# Side-chain replacements in an antibody against a phage connector protein

How can one antibody accommodate acidic side chains, nonpolar helical surface and arginine-bearing loops within a single site? Covering nonpolar groups releases water favorably, whereas burying a charge is costly unless a partner replaces that water. This was the problem posed by the phage gp6-like head-tail connector protein from Anaerotruncus colihominis.

Target sequence: MIGGGGMNVQQQVEKIKRQLGISGDAANDLIIRDLFEDWNAAALSICNRDEATPVMQAAVCDAVAAAFLRRGGEGMTGYSAGGQSYSYEDIQKKLYDRLISSNQRVYRL

Starting antibody Fv: VH: QVQLQQWGAGLLKPSETLSLTCAVYGVSFDGNKWYWIRQPPGKGLEWIGEINSNGNTNYNPSLKSRVTISVDTSKNQFSLKLSSVTAADTAVYYCARKKMEGLFDFLNGFDIWGQGTMVTVSS VL: DIQMTQSPSSLSASVGDRVTITCRASQSIRKYLNWYQQKPGKAPKLLIYAASTLQSGVPSRFSGSGSGTDFTLTISSLQPEDFATYYCQQNTPRIYTFGQGTKLEIK

A model of the two together, with the target as the first chain:
């Protein structure tokens, strides 16, 4: 059972690295952690929640992996994503839509 | 450009309900979050709560049991009700805006403020 | 509950001085910190958001730094119009708290 974001941040970073195929490579750990923390905070704001659900965590990890690749290897000079057409706006919209369609937003009246 | 104008009764007796309204000019209600913040005389600032255009609210836990923030999108207005007031609720009350157009705009601060309304609760 | 503590509570300085005001959070808030200036009888004015990003229209003599728990607002060359009270505000999702304020007086 995965706890709150702060306690599990390193586990999320490692999951993102596996999705990117860079397990065991620490060169981009700080960049990936920084991306994850900001994208997770945005998800908490969108969903009006104090803690991310497992569905939210998965959605954020996917978004961060995509955002990392879209940077064109900014922290990994010379990396090529080949054929990538997604913009940051597209990634943001996909995350938003996924959070809403999976009923992750809490409505407080 | 973007302007917030606020109004409401400034003098209340204990146990009454404080009621304030903030009108929004120069921008649609969407793409923003709307805030109530207060400041007791000679003291610091305290966040009361927030509301978005869909009516979704979030309140300061210390006030939550007494606070209702509402929105009327047809009038571009949002309001504050604070029930069961006491002298401790005497303060200048401000409405304010955080711009929320992008996903990372949660990083923004309160960049537009109303003029403030002094509310005094007689003891 | 995240508490914000400002130092000093008040400060006197001369025109032209470099002034620093600090803000400490009771737990890490990363870069999610804003600074405001408030003059008597007026609403607060946003100076800095995200710890170090200068709000549009704010003079470049204002700057912010820090991350985690310790933050600093700096005025590089104090001007007469900078007499005011300054507040920090933690800006993590979804609960916001302000520091108690620092009153800056011009000698």
């Amino acid at each position: 059972m995965i706890g709150g974001g702060g306690m599990n941040v390193q586990q999320q970073v490692e999951k993102i690295k596996r999705q990117l195929g860079i397990s065991g490579d620490a060169a981009n750990d700080l960049i990936i952690r920084d991306l994850f923390e900001d994208w997770n905070a945005a998800a908490l704001s969108i969903c009006n929640r104090d803690e991310a659900t497992p569905v939210m965590q998965a959605a954020v990890c996917d978004a961060v992996a995509a955002a990392f690749l879209r940077r064109g290897g900014e922290g990994m000079t010379g990396y090529s994503a080949g054929g990538q057409s997604y913009s940051y706006e597209d990634i943001q919209k996909k995350l938003y839509d996924r959070l809403i369609s999976s009923n992750q937003r809490v409505y407080r009246l | 450009q973007v302007q917030l104008q606020q109004w409401g009764a400034g003098l209340l007796k204990p146990s009454e309900t404080l009621s304030l309204t903030c009108a929004v000019y120069g921008v649609s209600f969407d793409g923003n979050k709307w805030y109530w913040i207060r400041q007791p005389p000679g003291k610091g600032l305290e966040w009361i709560g927030e509301i978005n255009s869909n009516g979704n609210t979030n309140y300061n836990p210390s006030l939550k049991s007494r606070v209702t923030i509402s929105v009327d999108t047809s009038k571009n207005q949002f309001s504050l009700k604070l029930s069961s007031v006491t002298a401790a609720d005497t303060a200048v009350y401000y409405c304010a805006r955080k711009k929320m157009e992008g996903l990372f705009d949660f990083l923004n601060g309160f960049d537009i403020w109303g003029q403030g309304t002094m509310v005094t609760v007689s003891s | 509950d995240i508490q914000m503590t400002q130092s000093p509570s008040s400060l006197s300085a001369s025109v032209g001085d470099r002034v620093t005001i600090t803000c400490r959070a009771s737990q890490s808030i990363r870069k999610y910190l804003n600074w405001y200036q408030q003059k008597p009888g007026k609403a607060p004015k946003l100076l800095i958001y995200a710890a170090s990003t200068l709000q549009s229209g704010v003079p470049s003599r204002f700057s912010g730094s820090g991350s985690g728990t310790d933050f600093t607002l700096t005025i590089s060359s104090l001007q007469p119009e900078d007499f005011a009270t300054y507040y920090c505000q933690q800006n993590t999702p979804r609960i916001y708290t302000f520091g108690q304020g620092t009153k800056l007086e011009i000698k």

All structures and binding effects described here were predicted by computation, and none was measured. Numbering runs sequentially along each chain and follows no antibody convention. Each variant was compared with the parent, meaning the best design up to that point.

## Light-chain R94Y

Tyrosine replaced light-chain Arg94 in CDR-L3. The arginine had formed a salt bridge with target Asp50, hydrogen-bonded to Asn48 and lain against Arg49, although it also sat near the like charge of target Arg108.

The variant came out far behind in the prediction and could not be placed reliably on the target. Losing the salt bridge and hydrogen bonds probably outweighed any relief from repulsion.

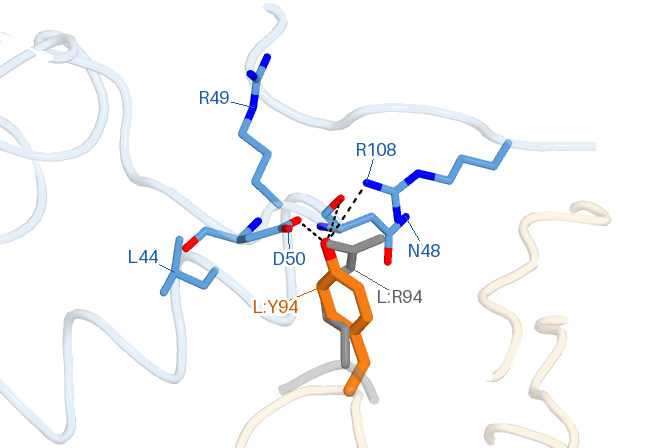
Light-chain R94Y is shown with the old side chain gray, the new one orange, and target residues including Asn48, Arg49 and Asp50 blue. Each close-up shows one of several predicted models, with close polar atoms joined by dashes; some don't hold up in repeat predictions, and the text doesn't count them.

## Heavy-chain N56F

Heavy-chain Asn56, which rested against target Tyr107 from CDR-H2, became phenylalanine.

Predicted affinity fell, and no dependable binding arrangement emerged. Aromatic rings can pair well, but this rigid one may have fitted poorly beside Tyr107.

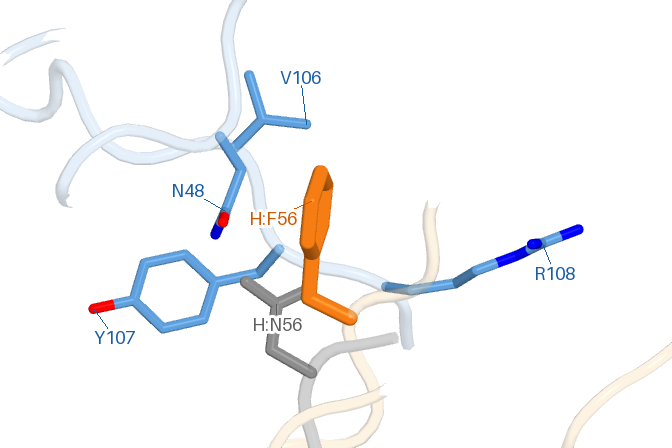
Heavy-chain N56F is shown with target Asn48, Val106, Tyr107 and Arg108.

## Heavy-chain F106V

In CDR-H3, heavy-chain Phe106 covered target Ala41 and Ala42. This variant substituted valine.

It underperformed in silico, with its position on the target unresolved. Alanines leave a low, nonpolar stretch on a helix, and valine was probably too short to cover it.

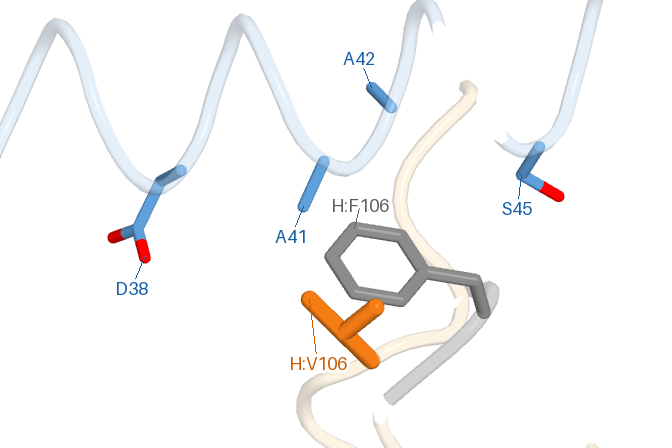
Heavy-chain F106V appears beside target Asp38, Ala41, Ala42 and Ser45.

## Light-chain T92D

Aspartate replaced light-chain Thr92, a CDR-L3 residue with no persistent target contact.

The replacement was predicted to weaken binding greatly and gave no trustworthy complex. Direct contacts did not explain this, though the new charge might have disturbed the loop or been repelled by the target's acidic residues.

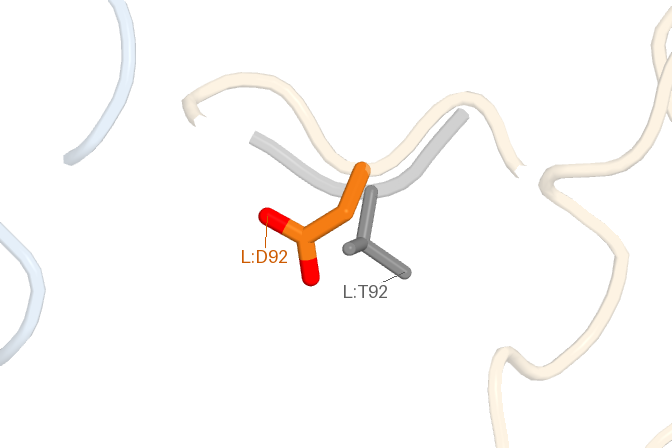
Light-chain T92D is shown with no target residue near enough to draw.

## Heavy-chain L103N

Heavy-chain Leu103 in CDR-H3, nestled against target Ala42, Ile46 and Gln92, was changed to asparagine.

Predicted affinity fell sharply, and the binding mode became uncertain. Asparagine is not much smaller than leucine, so polarity was the likelier problem: its amide would shed water to face a largely nonpolar surface.

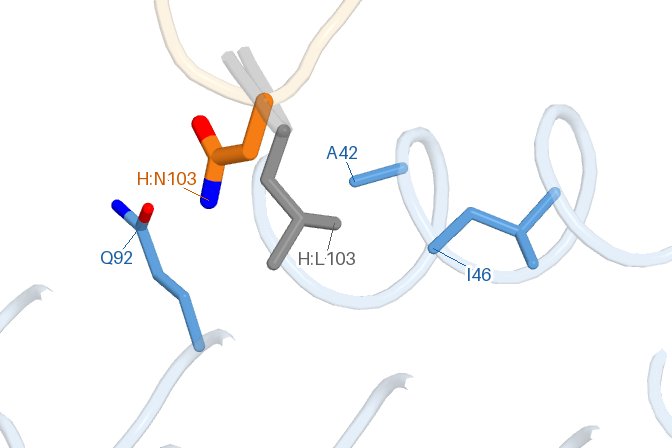
Heavy-chain L103N is overlaid on the parent's pose, with target Ala42, Ile46 and Gln92.

## Heavy-chain N58W

Heavy-chain Asn58 in CDR-H2 only grazed target Asn48. Tryptophan took its place.

The variant was predicted to bind far more weakly and had no reliable placement. The bulky indole may have crowded the region where neighboring heavy-chain Thr57 hydrogen-bonded to the target.

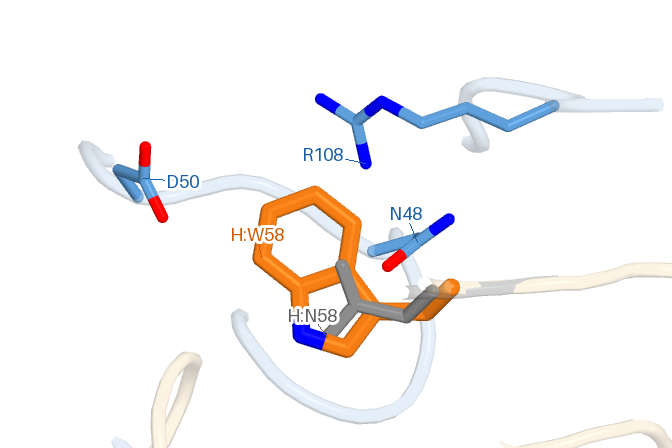
Heavy-chain N58W is overlaid on the parent's pose, with target Asn48, Asp50 and Arg108.

## Heavy-chain N56L

Heavy-chain Asn56, still lying against target Tyr107, was next replaced by leucine.

This variant came out ahead in the prediction and became the parent. Leu56 kept the Tyr107 contact and also reached target Arg105. A moderately sized aliphatic group probably suited the tyrosine ring and the arginine's hydrocarbon stem, fitting where phenylalanine apparently had not.

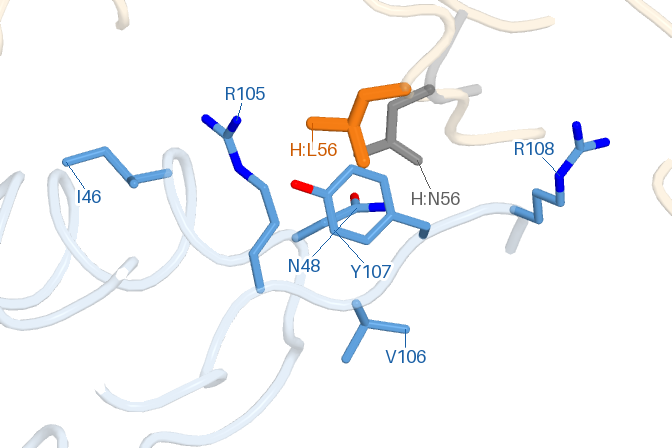
Heavy-chain N56L is shown among target residues including Asn48, Arg105 and Tyr107.

## Heavy-chain N32H/light-chain R94G

Histidine replaced heavy-chain Asn32 in CDR-H1, which had no lasting target contact. Glycine replaced light-chain Arg94, which engaged target Asn48, Arg49 and Asp50.

The pair underperformed badly in silico, leaving no credible bound structure. Removing the arginine side chain was a plausible cause, but the histidine's effect could not be separated from it.

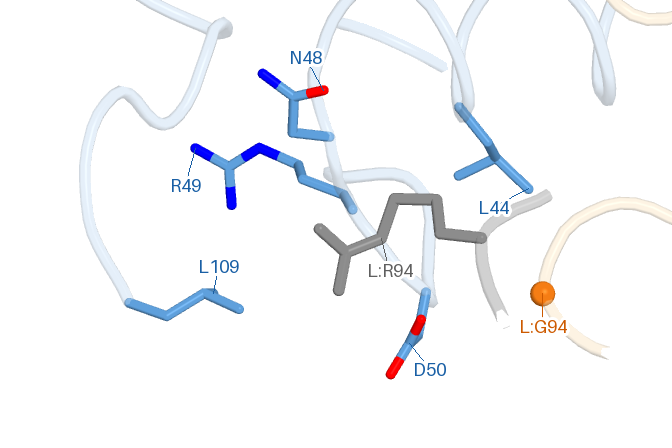
Light-chain R94G appears with target residues including Asn48, Arg49 and Asp50.

## Heavy-chain L56I/F104S

Heavy-chain Leu56, against target Arg105 and Tyr107, became isoleucine. Heavy-chain Phe104 in CDR-H3, which touched target Asp38, Trp39, Ala42, Tyr88 and Gln92, became serine.

Together they were predicted to weaken binding substantially, and the new contacts could not be established. Trading a broad ring for a small polar group seemed the larger disturbance, although isoleucine's different branching may also have mattered.

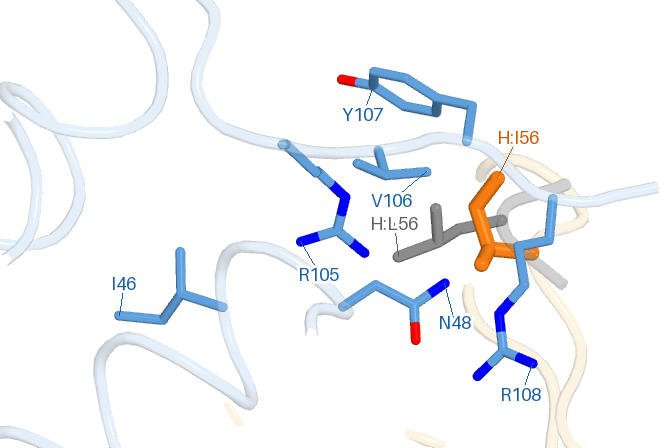
Heavy-chain L56I is shown with target residues including Arg105 and Tyr107.

## Heavy-chain L56K

Lysine was placed at heavy-chain position 56, where leucine contacted target Arg105 and Tyr107.

Predicted affinity fell steeply, with no well-defined complex. A positive charge was probably unwelcome near target Arg105, consistent with this position preferring an uncharged side chain of moderate size.

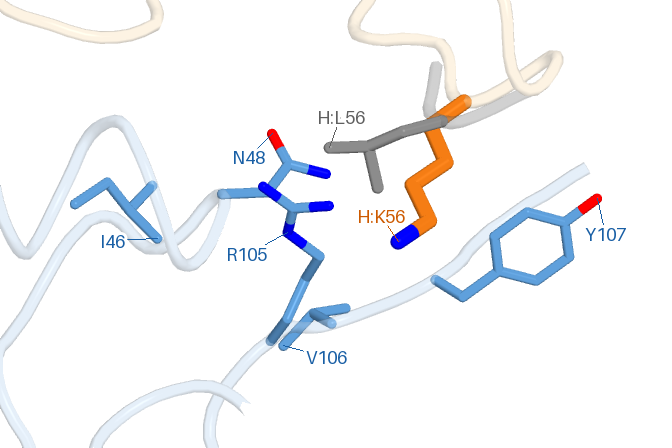
Heavy-chain L56K appears with target residues including Ile46, Arg105 and Tyr107.

## Light-chain Y32F

Light-chain Tyr32 in CDR-L1 hydrogen-bonded to target Asp38 and leaned on Ala41. Changing it to phenylalanine removed only the hydroxyl.

The variant came out far behind the parent in the prediction and could not be positioned with confidence. Because the ring remained, the result suggested that the hydrogen bond to Asp38 was important.

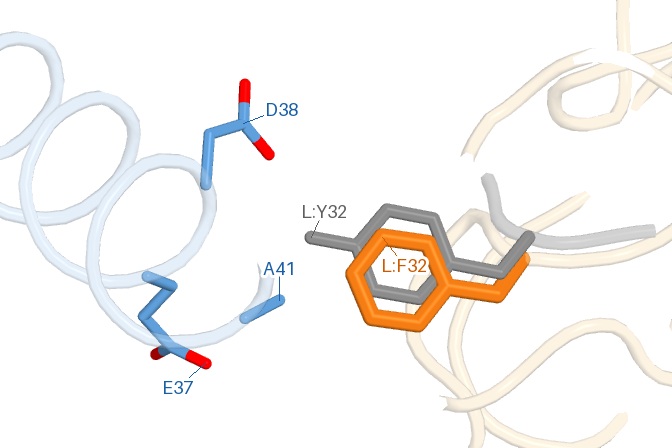
Light-chain Y32F is shown beside target Glu37, Asp38 and Ala41.

## Light-chain K31Y

Light-chain Lys31, also in CDR-L1, formed a salt bridge with target Asp38. It was replaced by tyrosine.

The variant was predicted to bind more tightly, so K31Y joined heavy-chain N56L in the parent. Tyr31 both hydrogen-bonded to Asp38 and packed against it. With light-chain Arg30 already pairing with that carboxylate, a hydroxyl and ring may have offered more than another flexible cation.

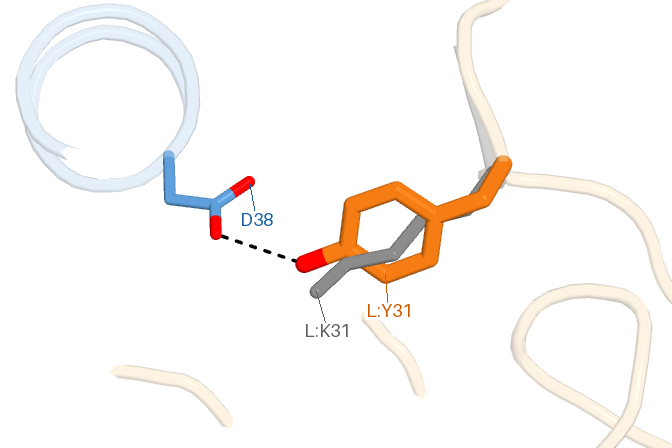
Light-chain K31Y is shown with target Asp38.

## Heavy-chain N52D/light-chain R94Y

Aspartate replaced heavy-chain Asn52 in CDR-H2, which brushed target Arg105. Tyrosine again replaced light-chain Arg94, the partner of target Asn48, Arg49 and Asp50.

The combination underperformed by a wide margin in silico. Asp52 found no stable target partner, while Tyr94 merely rested against Asp50, without the arginine's salt bridge or hydrogen bonds. The earlier result for R94Y alone made it the likely main cause.

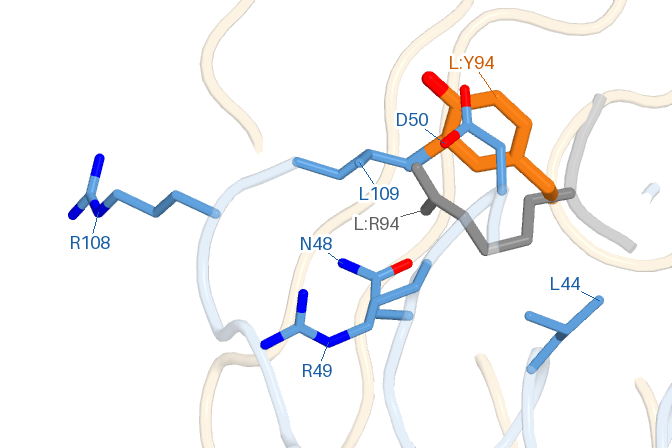
Light-chain R94Y appears with target residues including Asn48, Asp50 and Leu109.

## Heavy-chain G55Q/L103I

Heavy-chain Gly55 in CDR-H2, in marginal contact with target Arg108, became glutamine. Heavy-chain Leu103, against target Trp39, Ala42, Ile46 and Gln92, became isoleucine.

Predicted affinity rose, and both replacements passed into the parent. Ile103 retained the leucine's partners and added target Tyr96, whereas Gln55 only skimmed Tyr107. Elsewhere, heavy-chain Thr57 gained a main-chain hydrogen bond with target Tyr107, and heavy-chain Lys64 met target Leu109 and hydrogen-bonded to its backbone. Neither Lys64 nor light-chain Arg94 remained close to the positive target Arg108.

Better nonpolar fit and a resettled target tail could both have helped, so neither replacement could be credited alone.

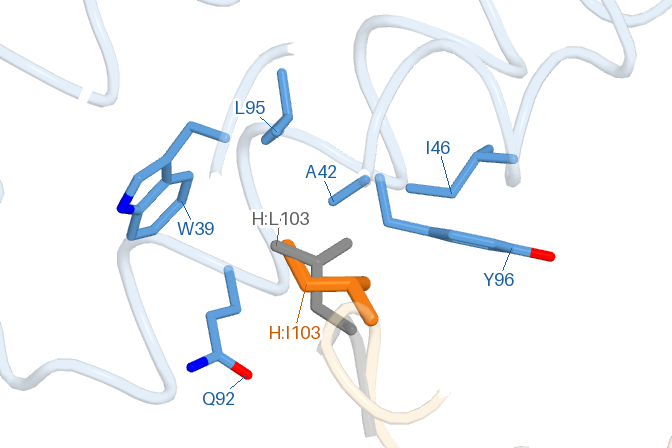
Heavy-chain L103I is shown among target residues including Trp39, Ile46 and Tyr96.

## Heavy-chain F104L

Leucine replaced heavy-chain Phe104, whose ring spanned target Asp38, Trp39, Ala42 and Gln92.

The variant was predicted to bind more weakly. Leu104 reached only Asp38. Hydrogen bonds appeared elsewhere, to target Ser45 and Arg108, but the recently gained ones to Tyr107 and Leu109 disappeared, and light-chain Arg94 again neared Arg108. Hydrophobicity alone seemed insufficient without the ring's breadth.

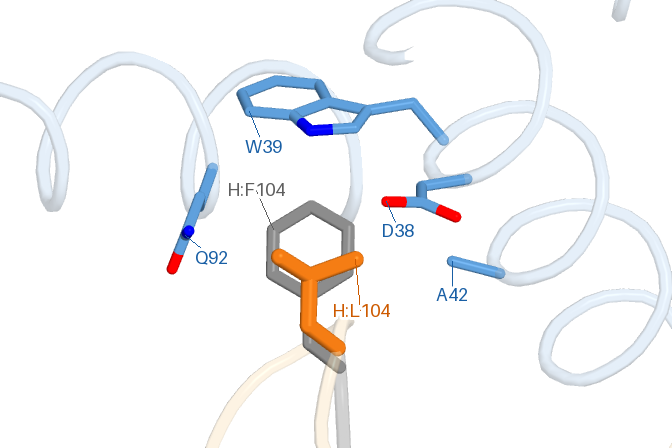
Heavy-chain F104L appears with target Asp38, Trp39, Ala42 and Gln92.

## Heavy-chain N58S/light-chain P93N

Serine replaced heavy-chain Asn58, which lightly touched target Asn48 and Leu109. Asparagine replaced light-chain Pro93 in CDR-L3, which sat against target Ala41 and Ser45.

Predicted affinity was essentially unchanged, and the parent was retained. Ser58 remained peripheral, while Asn93 made only glancing contact with target Arg49 and Asp50. New heavy-chain contacts with target Ser45, Arg108 and Leu109 may have offset the lost proline packing and other losses at target Tyr96 and Asn48.

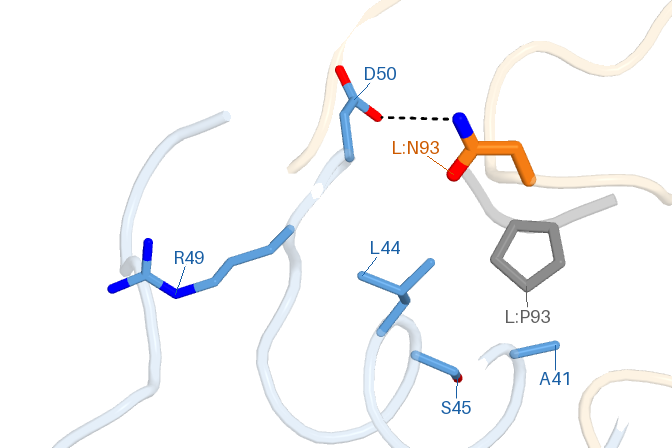
Light-chain P93N is shown with target residues including Ala41, Ser45 and Asp50.

## Light-chain R30G

Light-chain Arg30 in CDR-L1 formed salt bridges with target Asp34 and Asp38 and lay along Glu37. It became glycine.

Predicted affinity fell a long way, and no convincing placement remained. The acidic patch had probably lost an important counter-charge, and glycine may also have loosened the loop.

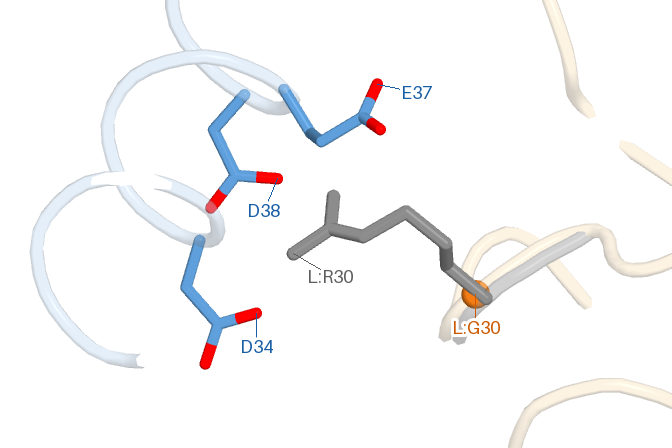
Light-chain R30G is overlaid on the parent's pose, with target Asp34, Glu37 and Asp38.

## Heavy-chain T57S/light-chain R30L

Serine replaced heavy-chain Thr57 in CDR-H2, whose backbone hydrogen-bonded to target Asn48 and Tyr107. Leucine replaced light-chain Arg30, the partner of target Asp34, Glu37 and Asp38.

The variant came out far behind in the prediction. Neither new residue held a steady target contact, and heavy-chain Lys64 lost its hydrogen bond to target Leu109. As with R30G, the missing charge was a likely cause, though serine may also have unsettled CDR-H2.

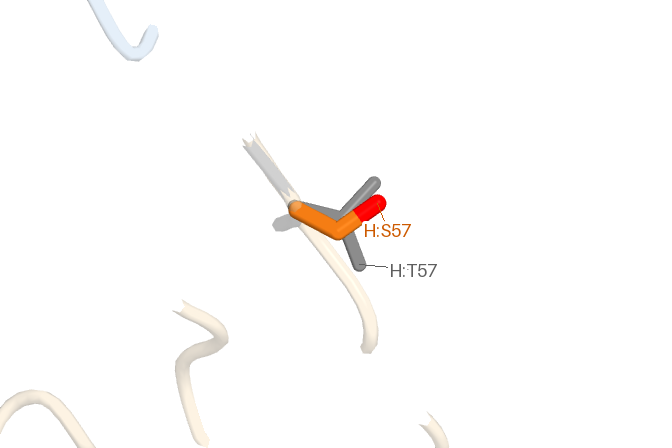
Heavy-chain T57S is shown with the parent overlaid on the new pose and no target residue close enough to draw.

## The final design

The best design carried heavy-chain G55Q/N56L/L103I and light-chain K31Y. It was predicted to bind far more tightly than the starting antibody, with a confidently modelled interface.

Final sequence: VH: QVQLQQWGAGLLKPSETLSLTCAVYGVSFDGNKWYWIRQPPGKGLEWIGEINSNQLTNYNPSLKSRVTISVDTSKNQFSLKLSSVTAADTAVYYCARKKMEGIFDFLNGFDIWGQGTMVTVSS VL: DIQMTQSPSSLSASVGDRVTITCRASQSIRYYLNWYQQKPGKAPKLLIYAASTLQSGVPSRFSGSGSGTDFTLTISSLQPEDFATYYCQQNTPRIYTFGQGTKLEIK

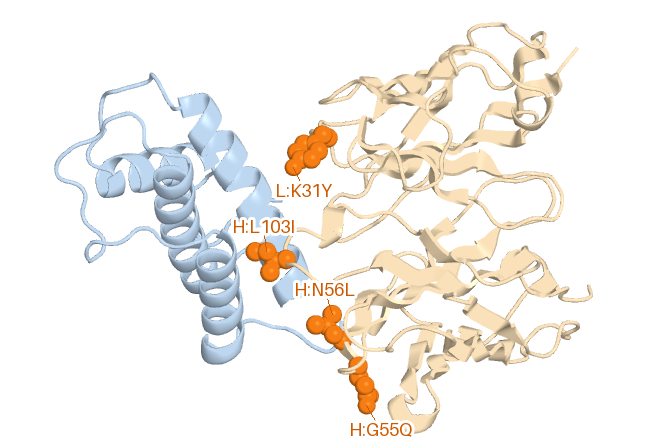
The whole final complex is shown with the target pale blue, the binder pale orange, and side chains that differ from the start as orange spheres.

## What this target wants from a binder

At the target's acidic patch, the predictions favored light-chain Arg30 against Asp34 and Asp38, supported by tyrosine hydroxyls at light-chain positions 31 and 32. They also favored light-chain Arg94 against the target loop from Asn48 to Asp50.

On the nonpolar helical surface, they favored an aliphatic residue at heavy-chain position 103 and phenylalanines at 104 and 106. Near the target's tail, they favored heavy-chain Leu56 beside Arg105 and Tyr107, with heavy-chain Thr57 and framework Lys64 hydrogen-bonding to the target backbone.

The predictions argued against removing either light-chain arginine or the Tyr32 hydroxyl, shrinking the CDR-H3 rings, or making heavy-chain position 103 polar. They likewise disfavored phenylalanine or lysine at heavy-chain 56, tryptophan at heavy-chain 58 and aspartate at light-chain 92, even though the last two positions had made little or no target contact.